# A helical minibinder against an Aphanomyces astaci J domain-containing protein

A tryptophan, the last residue of the target sequence, marks one end of the binding site on this J domain-containing protein from Aphanomyces astaci. The site extends from this tail, across a hydrophobic patch and an adjoining loop, to a rim of arginine and lysine residues. All structures and outcomes here are computed, and no statement about binding has been tested by experiment.

Target sequence: MSSTLEQIRVHFGHTDLYKILHVKQSATESELKTAYRKQALKHNLDNADATEKFQLLCTIHAVLSNADSRALYNETGEIDADTSADTKSFNDW

Starting binder, 90 residues: ESAAVKLFFKIINNLFDFAKDILKDIEKGDEEIKSLVLKASGKKSSSKSKSVLIDALASFIPSMIDNAISFFSRNDPDFDSELKKALASQ

Structure prediction before any mutation:
């Protein structure tokens, strides 16, 4: 499991990205954009892990919005290293 | 530039993009987004007028920036000085 997926699991309890965004696996880009924003607002961004959750939601949206990384996630459950680099810096600093 | 400061600026850029997109959702009349913006700002339900929603968003976004600064300051003893250096180089 990538470092990004482990951080997703730590903060959201699982790694089902569609479930985290409350969308179907068939979600369009427009639906993904709206869902990400709704989830970011719902997670009460003033709580103890708000900064981490916000950045992870941005990463989840980025993964599902890129055709190659979305396909990789759908097929393997893994997240592309390029997309992971954005949130891996968060963990590795 | 330190890794913590790089990540902080990435988070800030994402936050401003988020705020711009929330403004577009409000303009489109997305009632769920309007409701969530009021909840996130800590306001009890009142008017969903554009001016009230913009005020709620305007108070909420700086709070998120402050949370990010506090998070990095608690977790990286050099963060405050490195951030100051990065801002001075602009």
């Amino acid at each position: 499991m990538s470092s990004t997926l482990e951080q997703i699991r730590v903060h959201f309890g699982h790694t089902d990205l569609y479930k985290i965004l409350h969308v179907k696996q068939s979600a369009t880009e427009s639906e993904l954009k709206t869902a990400y924003r709704k989830q970011a607002l719902k997670h009460n961004l003033d709580n103890a892990d708000a900064t981490e959750k916000f950045q992870l939601l941005c990463t989840i949206h980025a993964v599902l919005s890129n055709a190659d990384s979305r396909a990789l996630y759908n097929e393997t459950g893994e997240i592309d290293a390029d997309t992971s680099a954005d949130t891996k810096s968060f963990n590795d600093w | 530039e330190s890794a913590a400061v790089k990540l902080f600026f990435k988070i800030i850029n994402n936050l401003f993009d988020f705020a711009k997109d929330i403004l577009k959702d409000i303009e489109k009349g997305d009632e769920e987004i309007k409701s969530l913006v009021l909840k996130a700002s800590g306001k009890k339900s009142s008017s969903k007028s554009k001016s009230v929603l913009i005020d709620a968003l305007a108070s909420f976004i700086p709070s998120m920036i402050d949370n990010a600064i506090s998070f990095f300051s608690r977790n990286d003893p050099d963060f405050d000085s490195e951030l100051k250096k990065a801002l001075a180089s602009q």

The binder's helix 1 runs from the target's Trp93 past Phe54 to Arg37. Helix 2 meets the target's Lys38, Leu41 and Lys42, while helix 3 stretches from its Leu45 back to Trp93. Each step makes one change to the running best, initially the starting binder, and is judged against it.

## Along helix 1

Changing aspartate 25 to valine is predicted to leave binding to the target about unchanged. The binder's Asp25 forms a salt bridge with the target's Arg37, whereas valine only rests against that side chain. The bridge may be dispensable because the binder's Asp21 also pairs with Arg37. The change is not kept.

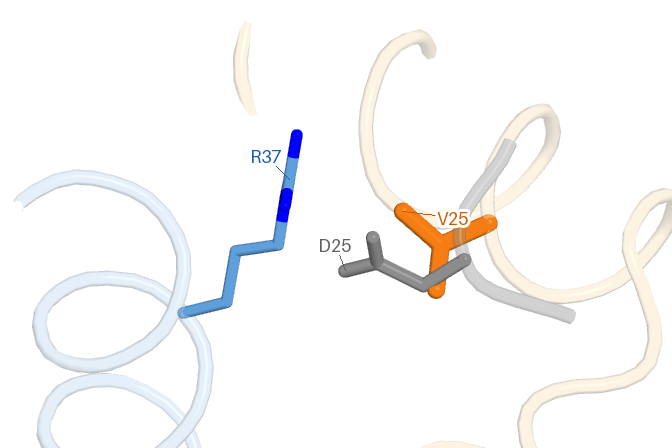
Aspartate 25 to valine beside the target's Arg37, with the old side chain in gray, the new one in orange and target residues in blue. These views use one predicted model apiece and draw its polar contacts as dashes; the text follows the consensus of the predictions, so the two can differ.

The next step, alanine 4 to tryptophan, weakens predicted affinity for the target. Near the start of helix 1, Ala4 lies against the target's Trp93. The large new ring touches both Trp93 and Ser89, but the binder's Phe72 loses the target's Phe90 and Trp93, and its Asp76 loses a hydrogen bond to Trp93. Added bulk probably disturbs the way the binder holds the tail, and alanine stays.

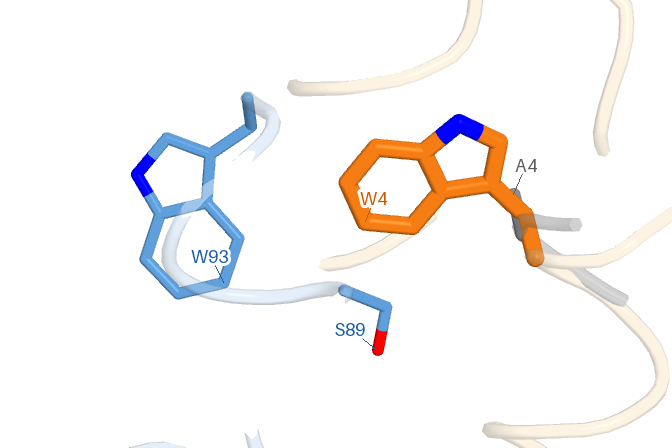
Alanine 4 to tryptophan, with the target's Ser89 and Trp93.

According to the structural model, changing isoleucine 22 to valine leaves binding largely unaffected. Ile22 contacts the target's Arg37 and Leu41. Valine, one carbon smaller, only grazes Arg37, while the binder's Asp25 settles more closely against that arginine. This edge of the hydrophobic patch seems to tolerate a small trim, but with no gain the running best stands.

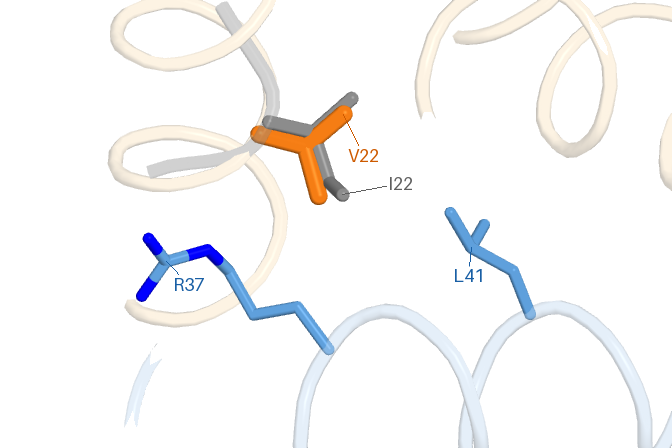
Isoleucine 22 to valine, with the target's Arg37 and Leu41.

With leucine 15 to proline, the predicted affinity of the binder falls sharply. Leu15 sits in the middle of helix 1 against the target's Phe54, and the variant yields no reliable bound structure. Proline lacks the backbone amide hydrogen that a helix needs, so it likely distorts helix 1 as well as removing a hydrophobic contact. Leucine is retained.

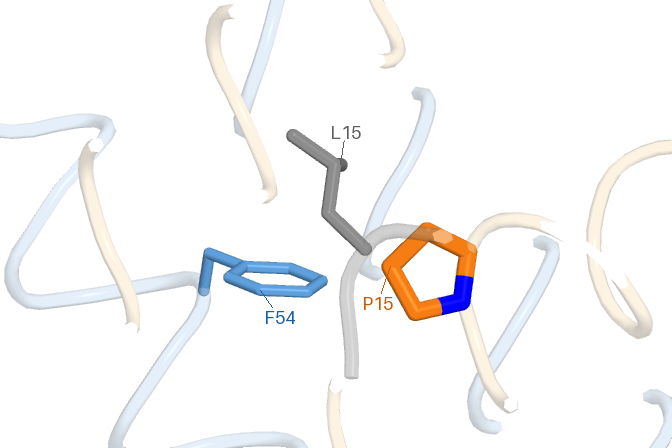
Leucine 15 to proline near the target's Phe54.

Changing phenylalanine 18 to isoleucine is predicted to weaken binding. One turn beyond Leu15, the Phe18 ring occupies a pocket formed by the target's Tyr36, Arg37, Ala40, Leu41 and Phe54. Isoleucine keeps Tyr36, Arg37 and Phe54 but no longer meets Ala40 or Leu41. Although hydrophobic, this shorter, branched side chain appears to fill the pocket poorly, and it is discarded.

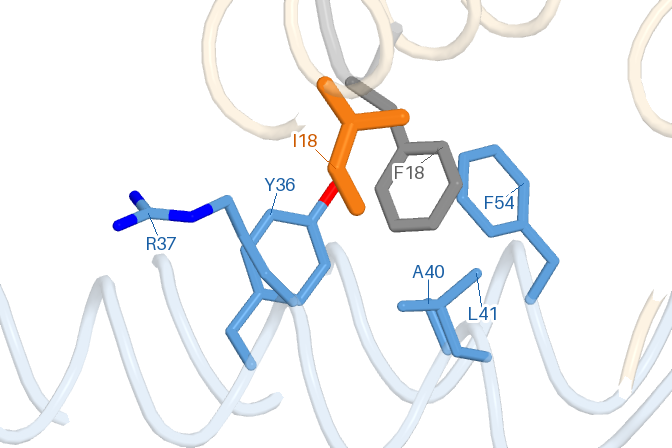
Phenylalanine 18 to isoleucine among the target's Tyr36, Arg37, Ala40, Leu41 and Phe54.

## The hydrophobic patch and its surroundings

In helix 3, methionine 64 to leucine lowers the expected affinity. Met64 reaches the target's Leu45 and Phe54. Leu64 instead touches Asn44 and Ala50 and makes a backbone hydrogen bond to Thr51, while the binder's Asp76 loses its bond to the target's Trp93. The new contacts apparently do not make up for the hydrophobic ones available to the longer, more flexible methionine, which remains.

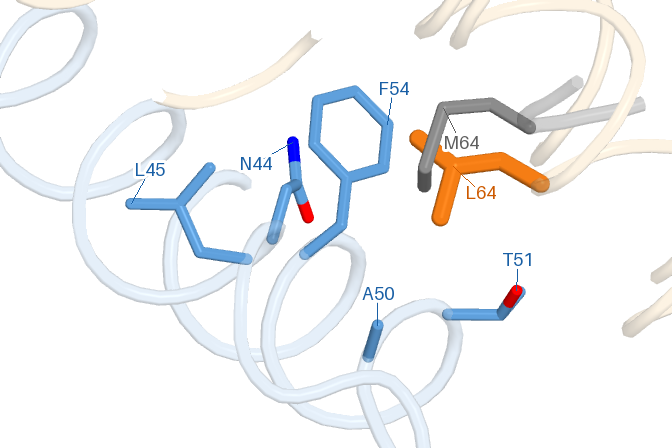
Methionine 64 to leucine, with the target's Asn44, Leu45, Ala50, Thr51 and Phe54.

In the model, changing glutamate 82 to asparagine has little effect on binding. The position lies in helix 4, and neither side chain makes lasting contact with the target. The binder's Phe72 loses its contact with the target's Phe90 even here, which cautions against reading much into that loss in other steps. The change is not carried forward.

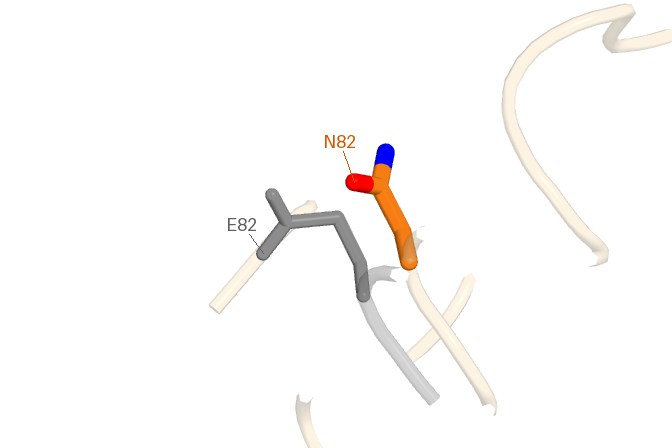
Glutamate 82 to asparagine, with no target residue close enough to be drawn.

With leucine 36 to alanine, the computed affinity drops. From helix 2, Leu36 lies across the target's Lys38, Leu41 and Lys42, whereas alanine reaches only Leu41. The salt bridge from the binder's Asp30 to the target's Lys38 also disappears. Lysine has a long hydrocarbon stem beneath its charge, and covering those stems probably takes a larger hydrophobic residue. Leu36 stays.

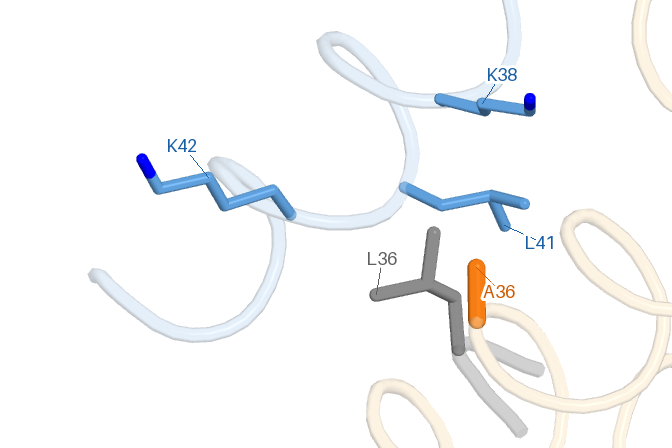
Leucine 36 to alanine, with the target's Lys38, Leu41 and Lys42.

Back in helix 1, phenylalanine 18 to methionine leaves predicted binding roughly as it is. Methionine gives up the target's Tyr36 and Leu41 but keeps Arg37, Ala40 and Phe54. Unlike isoleucine, it still reaches Ala40, which suggests that a long, pliable nonpolar chain can stand in for the ring. It offers no advantage, so the running best keeps phenylalanine.

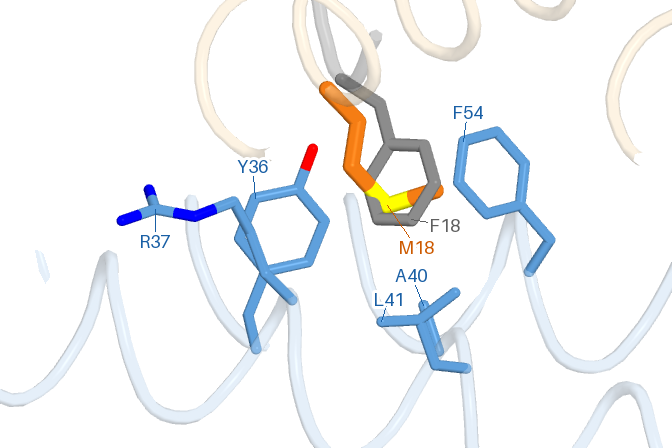
Phenylalanine 18 to methionine among the target's Tyr36, Arg37, Ala40, Leu41 and Phe54.

The following step, alanine 68 to leucine, reduces predicted affinity. Ala68 in helix 3 only brushes the target's Thr51, and leucine makes fuller contact with it. Farther along the binder, however, Phe71 loses its contact with the target's Trp93, and Asp76 loses its hydrogen bond to the same residue. The extra bulk may prop helix 3 away from the tail, and the change is dropped.

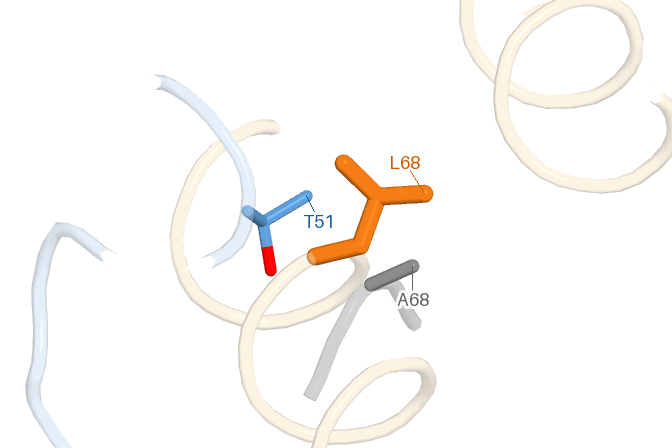
Alanine 68 to leucine beside the target's Thr51.

## The tail, the pocket and the charged rim

According to the structural model, changing lysine 10 to serine increases binding to the target. Lys10 in helix 1 lies against the target's Asp86 and forms a salt bridge with it. Serine gives up that pairing and contacts the target's Lys88, which the binder's Leu7 now touches too. A small, uncharged residue may let the tail draw closer, while an exposed salt bridge is often worth little. This design becomes the running best, and Ser10 is carried forward.

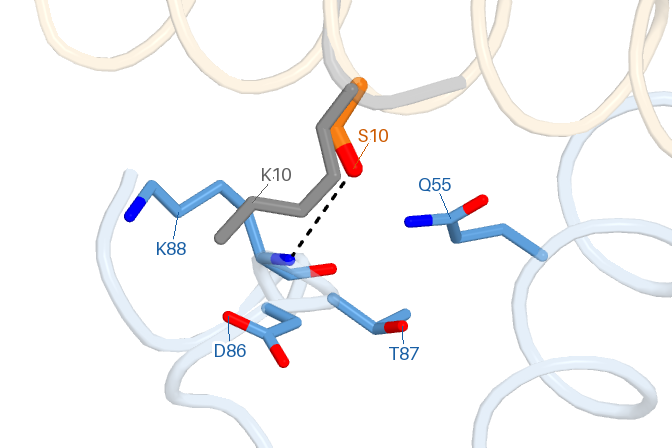
Lysine 10 to serine, with the target's Gln55, Asp86, Thr87 and Lys88.

With phenylalanine 18 to threonine, the predicted affinity falls steeply. The contacts of Phe18 with the target's Tyr36, Arg37, Ala40, Leu41 and Phe54 give way to a complex too uncertain to interpret. Threonine is short, branched and polar, so it would presumably leave much of the pocket empty and place a hydroxyl among nonpolar groups. It is not adopted.

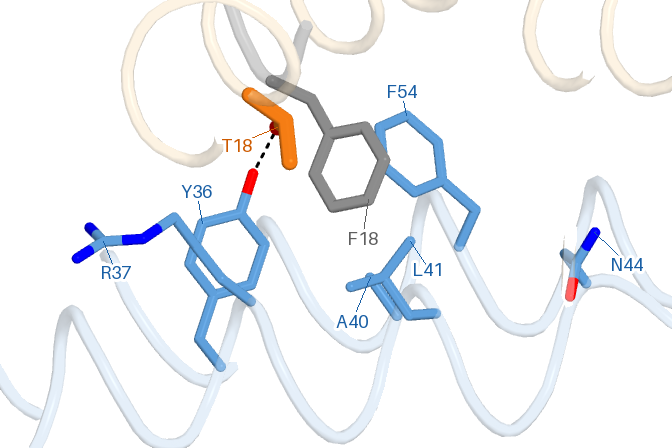
Phenylalanine 18 to threonine, with the target's Tyr36, Arg37, Ala40, Leu41, Asn44 and Phe54.

Changing glutamate 32 to leucine is predicted to weaken binding greatly. Glu32 in helix 2 forms salt bridges with the target's Lys38 and Lys42. Leucine still touches Lys38 but can pair with neither charge, and the binder's Asp30 loses its own bridge to Lys38. The binder's Ser10 also parts from the target's Lys88. The two lysines seem to need an acidic partner here, so glutamate stays.

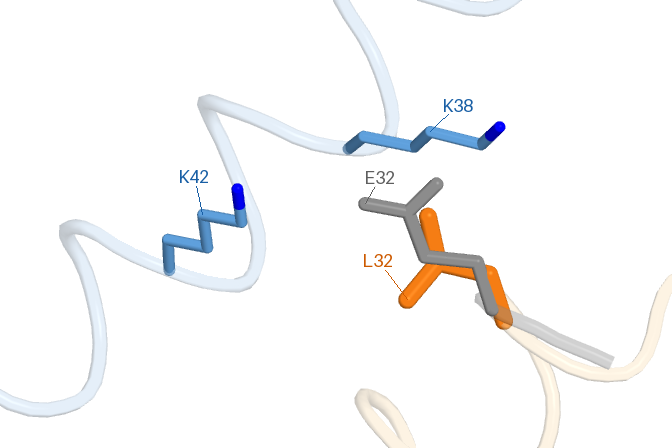
Glutamate 32 to leucine, with the target's Lys38 and Lys42.

At the start of helix 1, alanine 4 to leucine weakens the modelled affinity. Despite its size, leucine fails to hold the contact that alanine makes with the target's Trp93. The binder's Phe71 also loses Trp93, and its Ser10 loses the target's Lys88. As with tryptophan, a larger residue appears to unsettle the tail, and the change is set aside.

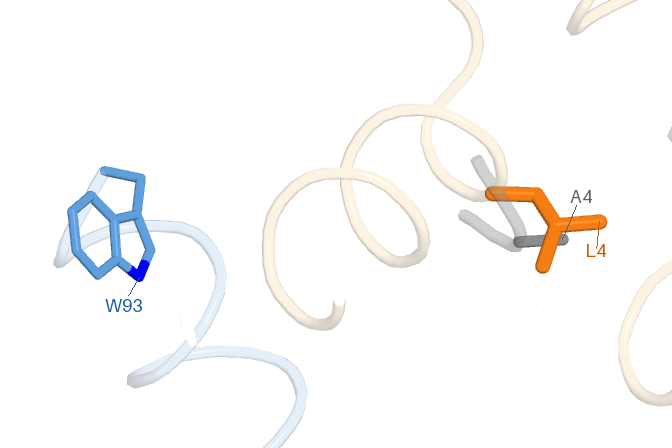
Alanine 4 to leucine near the target's Trp93.

The model indicates that changing leucine 7 to proline decreases binding. In the running best, Leu7 nestles among the target's Gln55, Lys88, Ser89 and Phe90, while proline makes no persistent contact. The binder's Ser10 and Asp76 also lose their respective links to the target's Lys88 and Trp93. Both the missing hydrophobic side chain and strain in helix 1 could contribute. Leucine remains.

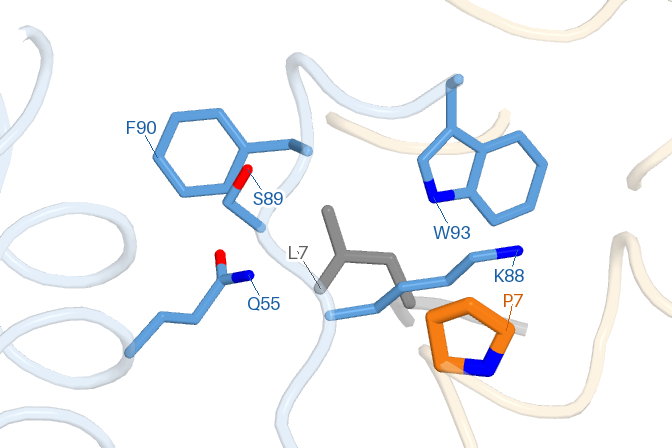
Leucine 7 to proline, with the target's Gln55, Lys88, Ser89, Phe90 and Trp93.

With phenylalanine 18 to tyrosine, the expected affinity falls by a wide margin. The change adds only a hydroxyl to the ring that sits between the target's Tyr36, Ala40, Leu41 and Phe54, yet the binder can no longer be placed with confidence. No contacts are available to explain this, but the pocket may lack room or a hydrogen-bonding partner for the hydroxyl. Phe18 is kept.

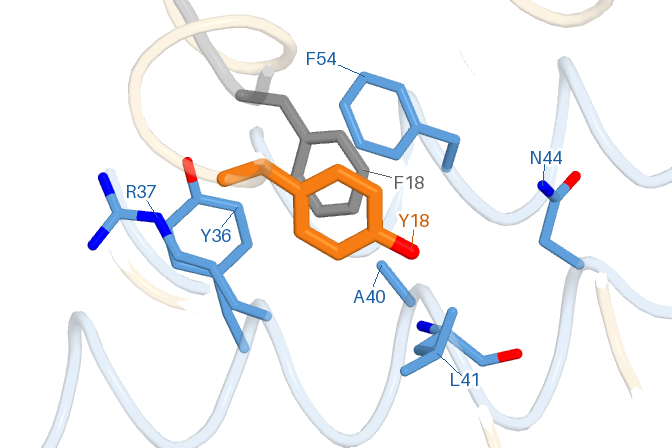
Phenylalanine 18 to tyrosine, with the target's Tyr36, Arg37, Ala40, Leu41, Asn44 and Phe54.

Changing alanine 4 to isoleucine weakens predicted binding. Isoleucine preserves the contact with the target's Trp93, but the binder's Leu7 and Ser10 both leave the target's Lys88, and Ser10 hydrogen-bonds to Asp86 instead. The binder's Asp21 also loses its salt bridge to the target's Arg37. Like tryptophan and leucine, isoleucine seems too bulky to leave the tail undisturbed, and alanine stays.

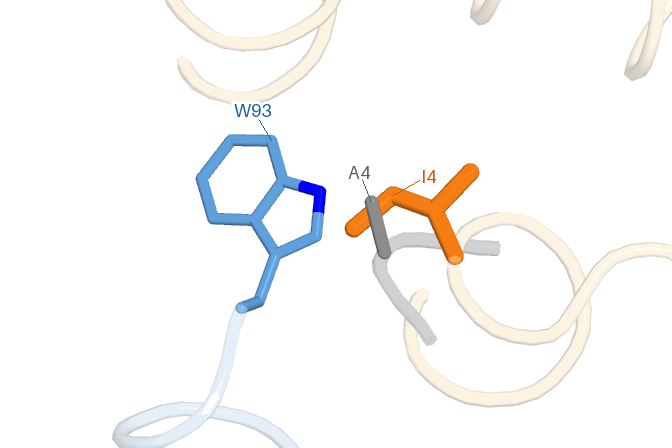
Alanine 4 to isoleucine beside the target's Trp93.

## The loops of the target

In helix 3, asparagine 67 to histidine improves predicted affinity for the target. Asn67, which bonds to the backbone of the target's Leu45 in the starting complex, only skims the target's Thr51 in the running best. Histidine lies against Leu45 and Ala50 and hydrogen-bonds to Thr51 and the Ala48 backbone. The binder's Phe60 and Met64 also gain contact with Leu45, and its Leu7 with the target's Trp93. A flat ring with two polar nitrogens plausibly suits a loop offering both nonpolar surface and bonding partners. His67 joins Ser10 in the running best.

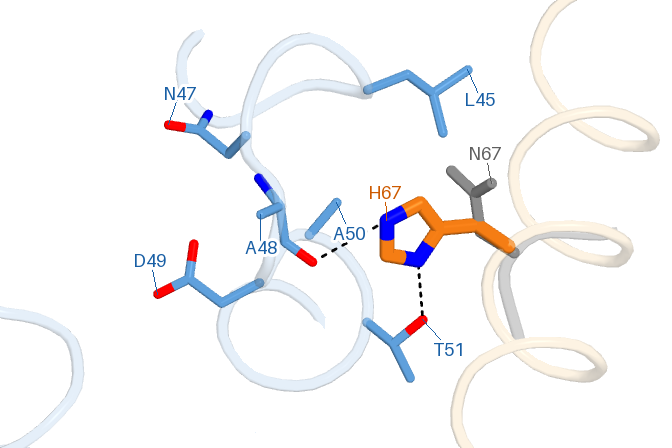
Asparagine 67 to histidine, with the target's Leu45, Asn47, Ala48, Asp49, Ala50 and Thr51.

According to the structural model, changing leucine 7 to glutamine strongly decreases binding. Leu7 now touches the target's Gln55, Lys88, Ser89, Phe90 and Trp93. Glutamine keeps only Ser89, adding a hydrogen bond to its backbone. The binder's Ser10 and His67 lose their bonds to the target's backbone at Lys88 and Ala48, respectively. A polar amide appears to be a poor substitute for leucine against the aromatic residues of the tail, and the change is not kept.

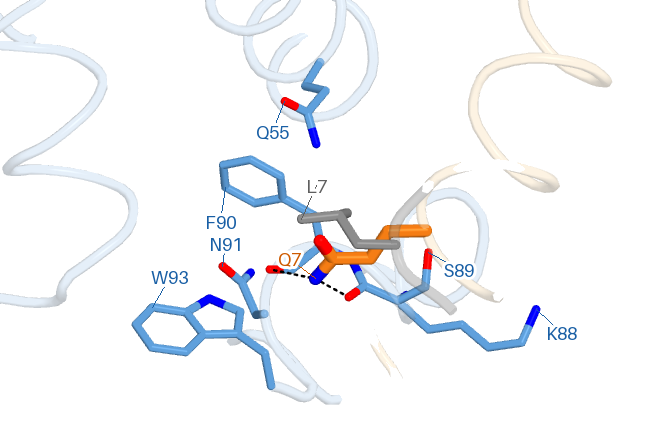
Leucine 7 to glutamine, with the target's Gln55, Lys88, Ser89, Phe90, Asn91 and Trp93.

## The resulting interface

The best design overall carries two changes, lysine 10 to serine and asparagine 67 to histidine. It is predicted to bind better than the starting binder, and its interface is modelled with confidence.

Final binder: ESAAVKLFFSIINNLFDFAKDILKDIEKGDEEIKSLVLKASGKKSSSKSKSVLIDALASFIPSMIDHAISFFSRNDPDFDSELKKALASQ

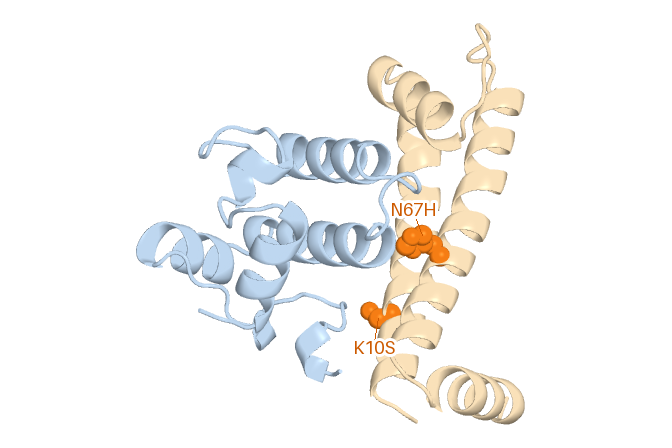
The whole final complex, with the target in pale blue, the binder in pale orange and the side chains that differ from the start as orange spheres.

Around the target's Phe54 and Leu41, the predictions favor nonpolar side chains with enough reach: the binder's Phe18, Leu15, Leu36 and Met64. Methionine is tolerated at position 18, but isoleucine fares worse, and threonine and tyrosine far worse. At the rim, they favor an acidic residue at binder position 32 facing the target's Lys38, whereas the charge at position 25 appears optional.

Against the target's tail, the predictions favor a hydrophobic Leu7 flanked by the small Ala4 and Ser10, with the binder's Phe71, Phe72 and Asp76 gathered around the target's Trp93. At the loop bearing the target's Leu45 and Ala48, they favor histidine at binder position 67, which can both pack and form hydrogen bonds. They argue against proline within helix 1, glutamine at position 7, and added bulk at positions 4 and 68, where larger side chains come at the expense of other contacts with the tail.